# Shaping a nanobody against a DUF4783 domain

The surface this nanobody covered was mostly a spread of beta strands, with a short loop alongside. Tyrosines and aliphatic side chains lay among small polar residues and charges of both signs. It belonged to the target, a DUF4783 domain-containing protein from Bacteroidota.

Target sequence: MKTRLIISTIIISFSISLHAQDSDQVMSQIKAAIKSMNASALASHFSDRIDLETPGIDGSYSKNQAEVIINDFFKKEPLKSFTINHQGSSNDGSKYMIGTYINKSDKEYRVYILIKISGDNFKINQLQFEED

Starting nanobody: EVQLVESGGGLVQTGGSLRLSCTASGSTPPFFFEGWYRQVPGTQYELVAGIFSGGRVFYEDSVKGRFTISRDNAKNTLYLQMNSLKPEDTGMYYCAGLERSRPELSWGQGTQVTVSS

Predicted complex (target, then binder):
């Protein structure tokens, strides 16, 4: 009967720390999706409306439209390397990542990813692949 | 190496305005990102406003509509126009830039902004 009390305590302690762990986990999952050129995995983190820039495209799109656009970008610009140059946060709880996407033709794109907190969720609000 | 020098900080009343400047000197390659960071002593640097090489800007929510970031390429100078200042805007403000070939930000020395009630 003492075992049931320990389980309850562990559940409460885990719930308190879950928010910070989810933030780091979401950012890691976004990095991995880009490194694998997985548009579906990346789009699973999109907000319902996302500001998206890729070559020749700059606008506000639905999650589904943005997935199609990113999948096309990965097909046309196959990855050689992706590196995060800088990441951080703002006082409003926003997270951002700034990186470099180099395709197999050695063309470089500056990558900007803005992640907004909404309750317990982190979603991509802005994604840019800017040709240098 | 690039050198960044901030100016324009000072003491101002609530509701007042300041214009921060950050001049890059030396042989300066293009930045793909530049920003104004704020530090309250004993805390991490927080991005207040940023500008990308393509001209797209970022503002933290608390400064939207009050602060404007801009760049004068001819003067190699980054600006932060700060209007409707509040006591919570008080802090040390740093200019920072991310050069194409470097993995880390280049930082200025900082300029103090103090907003009295």
């Amino acid at each position: 009967m003492k075992t049931r009390l320990i389980i309850s305590t562990i559940i409460i302690s885990f719930s308190i720390s879950l928010h910070a762990q989810d933030s780091d986990q979401v950012m890691s999952q976004i990095k991995a999706a880009i490194k694998s050129m997985n548009a579906s995995a990346l789009a699973s983190h999109f907000s319902d409306r996302i500001d998206l820039e890729t070559p020749g495209i700059d606008g506000s799109y639905s999650k589904n439209q943005a997935e199609v656009i990113i999948n096309d970008f990965f097909k046309k610009e196959p990855l050689k390397s992706f590196t995060i140059n800088h990441q951080g946060s703002s006082n409003d709880g926003s997270k951002y990542m700034i990186g470099t996407y180099i395709n197999k033709s050695d063309k470089e794109y500056r990558v900007y990813i803005l992640i907004k907190i909404s309750g317990d969720n982190f979603k991509i609000n802005q994604l840019q692949f800017e040709e240098d | 190496e690039v050198q960044l020098v901030e100016s324009g900080g000072g003491l101002v009343q609530t509701g007042g305005s300041l214009r921060l400047s950050c001049t890059a000197s030396g042989s300066t390659p293009p930045f793909f990102f530049e920003g104004w960071y704020r530090q309250v002593p004993g805390t991490q640097y927080e991005l207040v406003a940023g500008i990308f090489s393509g001209g797209r800007v970022f503002y933290e929510d608390s400064v939207k509509g009050r602060f404007t970031i801009s760049r004068d390429n001819a003067k190699n100078t980054l600006y932060l126009q700060m209007n409707s200042l509040k006591p919570e805007d008080t802090g040390m403000y740093y200019c920072a830039g991310l050069e194409r070939s470097r993995p880390e930000l280049s930082w200025g020395q900082g300029t103090q902004v103090t907003v009295s009630s």

All the structures and binding outcomes here came from computation, and none was measured. Residues are numbered sequentially along each chain, not by an antibody scheme. Each step was made on the working design, the best so far, and compared with it. The starting nanobody had no reliable binding pose.

## Step 1: G to R at position 54

Replacing G with R at position 54, in CDR2, gave a better predicted binder. A defined pose emerged, with the arginine lying against the target's E53 and E130 and forming salt bridges to both. Glycine has no side chain, so a polar group reaching this acidic patch probably helped settle the loop. This became the working design.

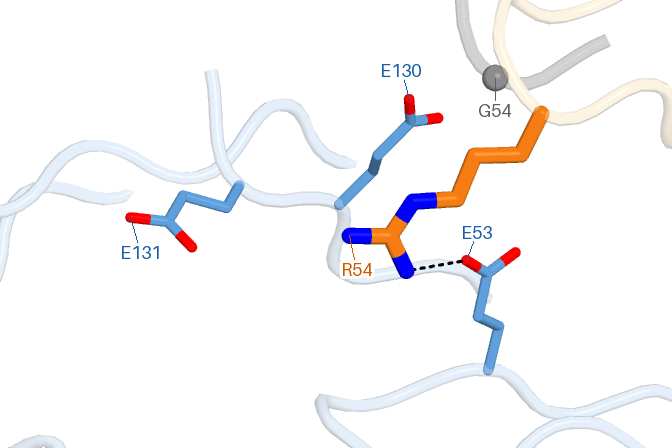
G to R at position 54 near the target's E53, E130 and E131, with the old residue gray, the new one orange and target residues blue. Dashes in these pictures mark polar contacts in a single prediction; the text follows the consensus of the predictions, so the two can differ.

## Step 2: L to K at position 105

L to K at position 105, in CDR3, was predicted to be severely damaging. The leucine had rested against the target's H86, and with lysine no convincing pose remained. A charge may be a poor fit for that packing site. Leucine stayed.

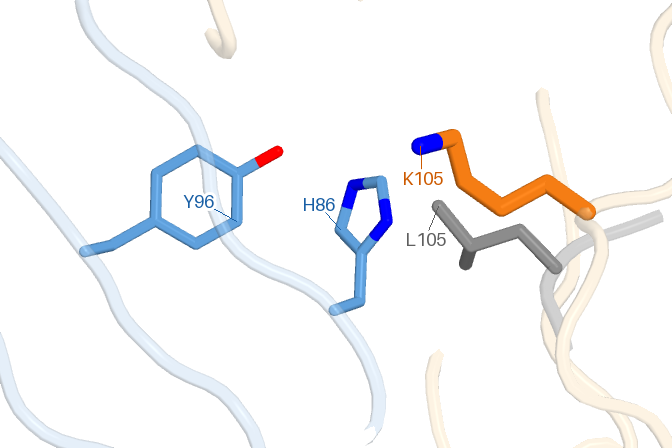
L to K at position 105, with the target's H86 and Y96.

## Step 3: R to I at position 54, F to L at 58, L to Q at 98

Together, R to I at position 54, F to L at 58 and L to Q at 98 underperformed badly in silico. Besides the salt bridges of the binder's R54, the working design had F58 of CDR2 against the target's S90 and L114, and L98 of CDR3 against I98 and R110. The variant lost its pose and was dropped, with no way to blame a single replacement.

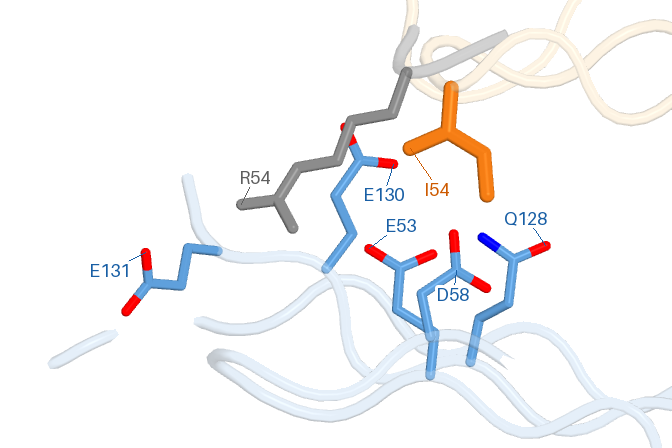
R to I at position 54, with the target's E53, D58, Q128, E130 and E131.

## Step 4: F to L at position 32, F to L at 58, R to S at 102

A weaker binder was expected from F to L at positions 32 and 58 combined with R to S at 102. In CDR1, F32 had touched the target's I98, R110 and E130, while R102 in CDR3 had made a backbone hydrogen bond to R110. No dependable pose survived. Shrinking two aromatic side chains may have cost packing surface, though the effects could not be separated. None was kept.

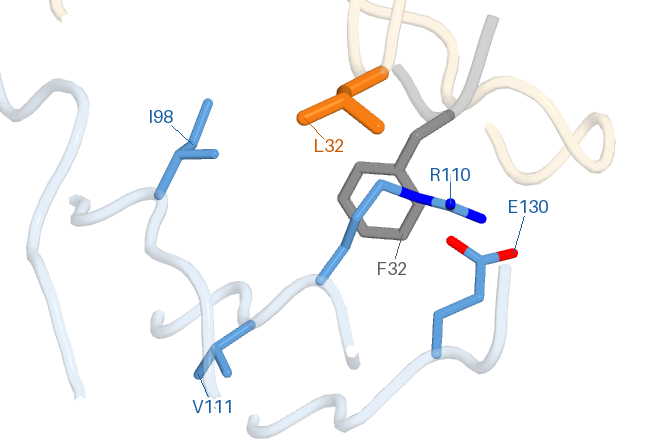
F to L at position 32, with the target's I98, R110, V111 and E130.

## Step 5: R to Y at position 56

R to Y at position 56, in CDR2, was expected to reduce affinity. The arginine had formed salt bridges with the target's E53 and D58 and leaned on Q126 and Q128. Tyrosine offered bulk without the charge, and the pose became uncertain. Arginine was retained.

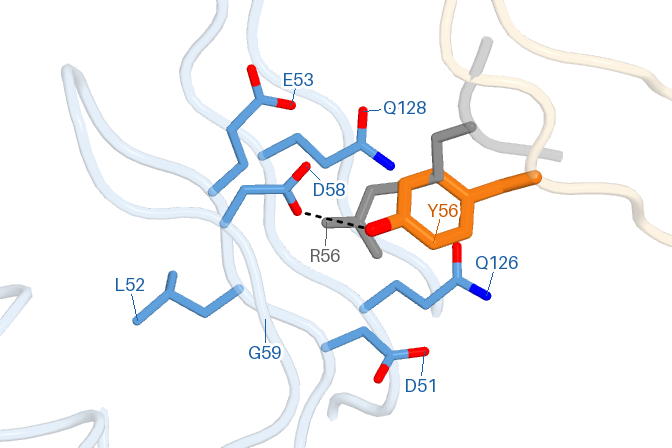
R to Y at position 56, with target residues including D51, E53, D58, Q126 and Q128.

## Step 6: R to N at position 56

R to N at position 56 made a poorer predicted binder. Asparagine can form hydrogen bonds but is short and neutral, and again no clear pose formed. Both results suggested that the target's E53 and D58 favored a long, positive partner, so the working design stood.

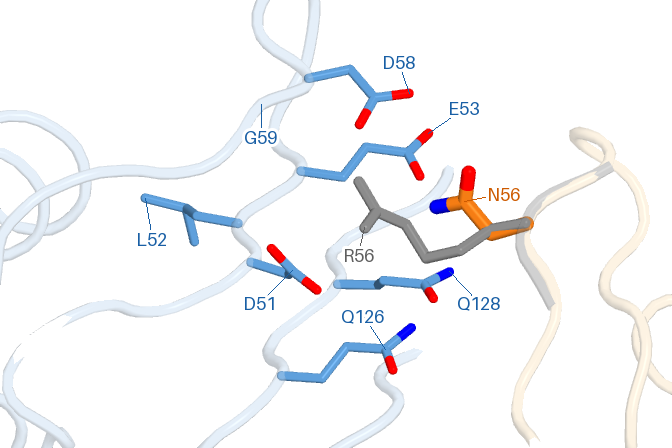
R to N at position 56, laid onto the earlier design's pose, with target residues including E53, D58, Q126 and Q128.

## Step 7: R to L at position 102

R to L at position 102 was predicted to be tolerated, with little change. The hydrogen bond to the target's R110 persisted, as it used the binder's backbone. Nearby, the binder's R100 lost a salt bridge to the target's E130 at no evident cost. The replacement was not adopted.

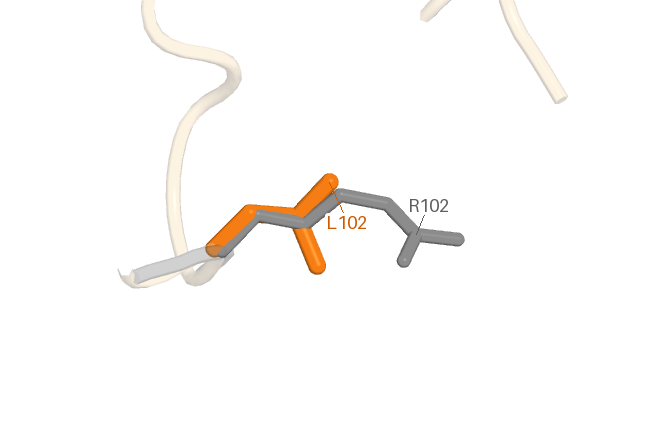
R to L at position 102, with no target residue close enough to be drawn.

## Step 8: R to K at position 54

With R to K at position 54, predicted binding stayed about level. Lysine still lay against the target's E130 but made neither salt bridge, suggesting that those ion pairs were dispensable. The working design kept arginine.

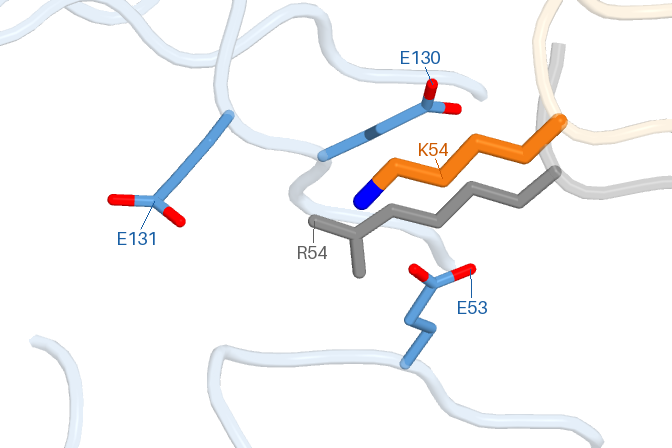
R to K at position 54, with the target's E53, E130 and E131.

## Step 9: F to L at position 52

F to L at position 52, in CDR2, was expected to enhance affinity greatly. Leucine preserved the contact with the target's Y112 and added one with Q128. The binder's F32 and F33 now reached Y112 too, and R56 met the target's D51. The smaller hydrophobic side chain probably let its neighbors close around the tyrosine. It was carried forward.

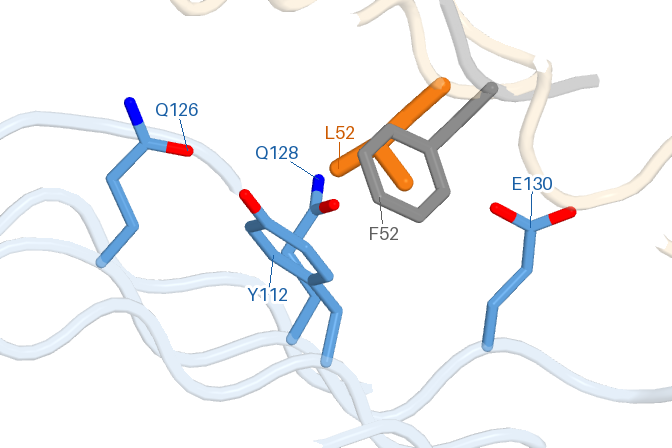
F to L at position 52, with the target's Y112, Q126, Q128 and E130.

## Step 10: L to N at position 52

L to N at position 52 produced a far poorer predicted binder. Asparagine and the binder's neighboring S53 both hydrogen-bonded to the target's Q128, but position 52 no longer touched Y112. The binder's R56 also left Q126, and E99 lost its backbone hydrogen bond to R110. New polar bonds apparently could not replace hydrophobic contact with the tyrosine. Leucine remained.

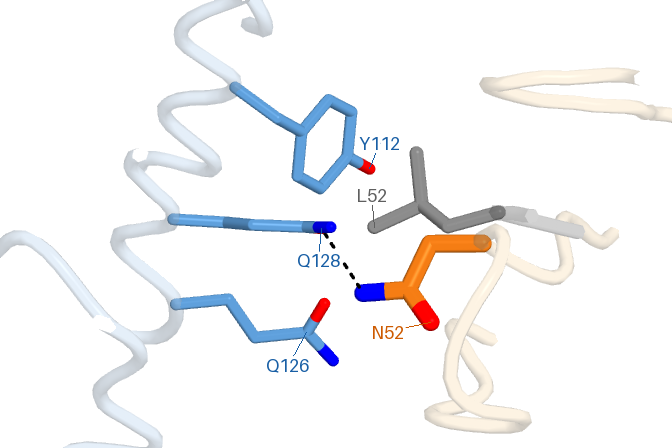
L to N at position 52, with the target's Y112, Q126 and Q128.

## Step 11: S to Y at position 53, E to D at 99, R to Y at 102

The combination of S to Y at position 53, E to D at 99 and R to Y at 102 was predicted to be very damaging. In CDR2, position 53 exchanged a hydrogen bond to the target's E130 for packing against R110, while both CDR3 positions lost their backbone bonds to R110. The pose shifted, pulling the binder's F32 and F33 off Y112. New contacts from F32 to N85 and from R54 to E130 and E131 evidently did not compensate, and the set was discarded.

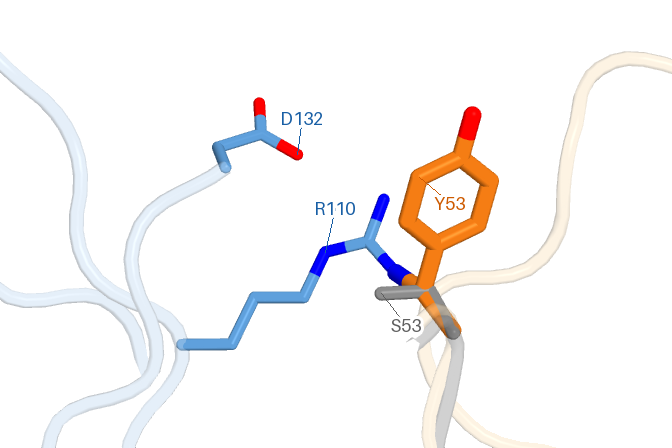
S to Y at position 53, with the old binder laid onto the new pose and the target's R110 and D132.

## Step 12: R to F at position 100

R to F at position 100, in CDR3, outperformed the working design in silico. Arginine had made a salt bridge with the target's E130 and a hydrogen bond to the E131 backbone. Phenylalanine instead lay against R110, E131 and D132, with a backbone hydrogen bond to R110. An uncharged residue may sit more comfortably beside that target arginine. The replacement was kept.

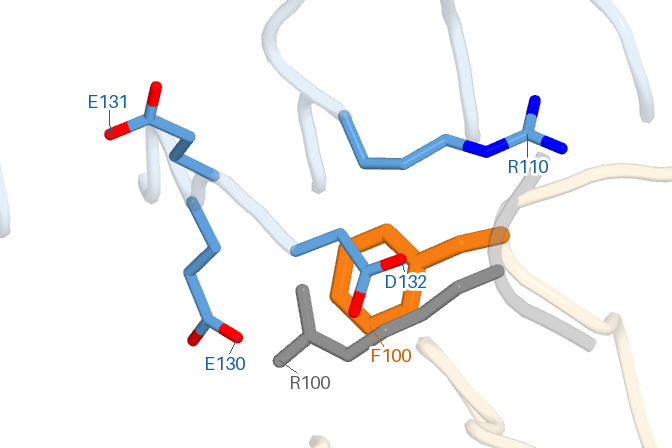
R to F at position 100, with the target's R110, E130, E131 and D132.

## Step 13: V to T at position 57, L to F at 98, P to N at 103

V to T at position 57, L to F at 98 and P to N at 103 were jointly predicted to be advantageous. In CDR2, position 57 retained its backbone hydrogen bond to the target's Q126. F98 kept I98 as a partner and traded R110 for N85 and H86, while N103 hydrogen-bonded to N85, which the proline had only grazed.

The binder's F100 also reached N85 and I98, and F33 reached Y96, although L52 lost Q128 and E60 lost S90. An unfavorable approach between the binder's K64 and the target's K116 disappeared. Fuller CDR3 coverage may explain the gain, but no replacement was isolated. All three entered the working design.

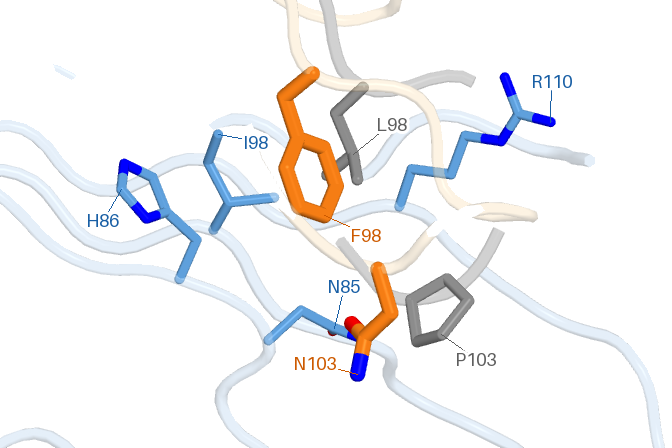
L to F at position 98 and P to N at 103, with the target's N85, H86, I98 and R110.

## Step 14: P to S at position 29, F to N at 58, L to M at 105

P to S at position 29, F to N at 58 and L to M at 105 left expected affinity essentially unchanged. Position 29, in CDR1, had no lasting target contact either way. N58 gave up the target's S90 and S94 but kept L114 and hydrogen-bonded to K116, as did the backbone of the binder's Y59. Methionine met H86 as leucine had. These exchanges seemed to balance, and none was carried forward.

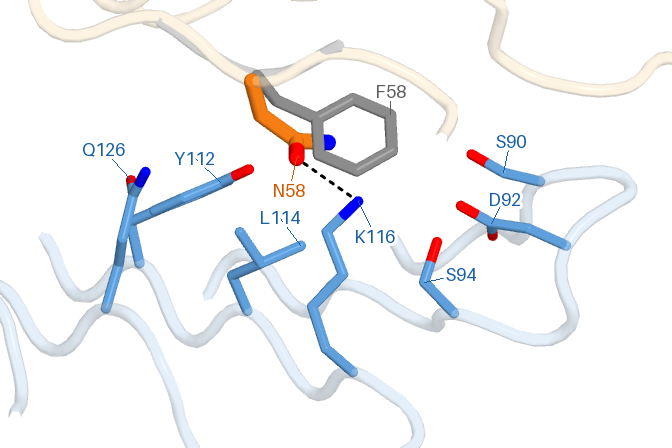
F to N at position 58, with target residues including S90, S94, L114 and K116.

## Step 15: R to S at position 54

R to S at position 54 was predicted to be neutral. Serine swapped contacts with the target's E53 and E130, including the E53 salt bridge, for a hydrogen bond to Q128. The binder's F32 also lost touch with E130. By this stage a positive charge at 54 appeared unnecessary, though the working design kept it.

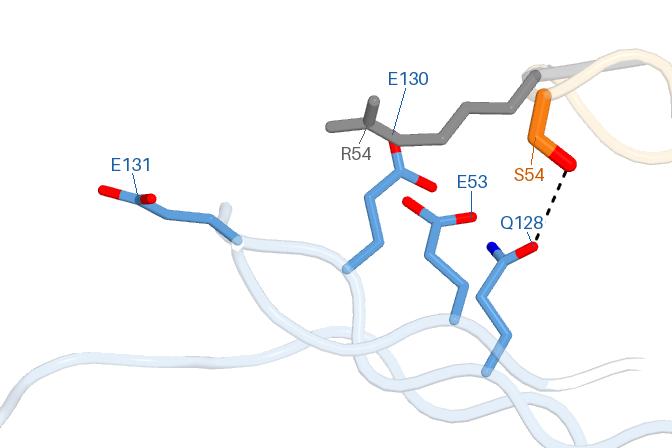
R to S at position 54, with the target's E53, Q128, E130 and E131.

## Step 16: F to N at position 100

F to N at position 100 performed about as well as the working design in silico. The ring had rested on the target's N85, I98 and R110, whereas asparagine hydrogen-bonded to R110 and D132. The binder's F98 and N103 gained contacts with R110, while N103 lost its bond to N85 and F33 left Y96. Polar bonds could apparently stand in for packing here. Phenylalanine stayed.

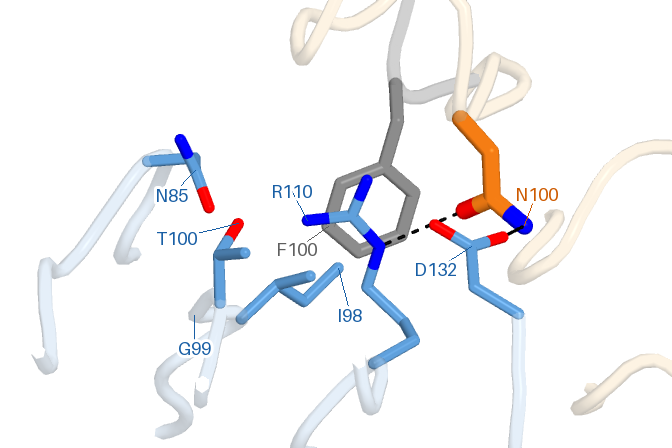
F to N at position 100, with target residues including N85, I98, R110 and D132.

## The final design

The best design was the one from step 13, a far better predicted binder than the start, with a confidently modelled interface. It carried F to L at position 52, G to R at 54, V to T at 57, L to F at 98, R to F at 100 and P to N at 103.

Final nanobody: EVQLVESGGGLVQTGGSLRLSCTASGSTPPFFFEGWYRQVPGTQYELVAGILSRGRTFYEDSVKGRFTISRDNAKNTLYLQMNSLKPEDTGMYYCAGFEFSRNELSWGQGTQVTVSS

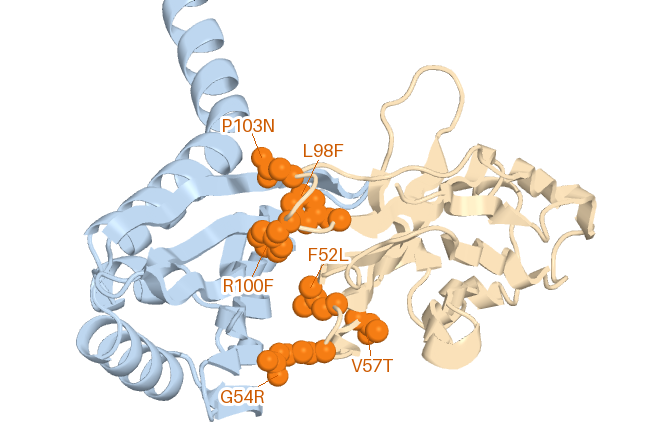
The whole final complex, with the target pale blue, the binder pale orange and side chains that differ from the start as orange spheres.

## What this target wants

The predictions favored hydrophobic cover over the target's Y96, I98 and Y112, supplied by the binder's F32, F33, L52, F98 and F100. At position 52, leucine did much better than either the larger phenylalanine or the polar asparagine. They also favored arginine at 56, facing the acidic edge at D51 and D58, and leucine or methionine at 105 against H86.

Around that core, the modelled binder's N103 bonded to the target's N85, and the T57 backbone to Q126. Framework residues contributed too: Y37 bonded to Y96, E46 and L47 held the stretch from S89 to N91, and D61 paired with K116.

Other positions allowed more choice. Position 54 accepted arginine, lysine or serine, and 100 did best uncharged, as phenylalanine or asparagine. Position 102 tolerated leucine, and 58 took asparagine alongside other replacements.

The predictions argued against glycine at 54, lysine at 105, neutral replacements at 56, and changes that pulled the binder's hydrophobic side chains away from the target's Y112.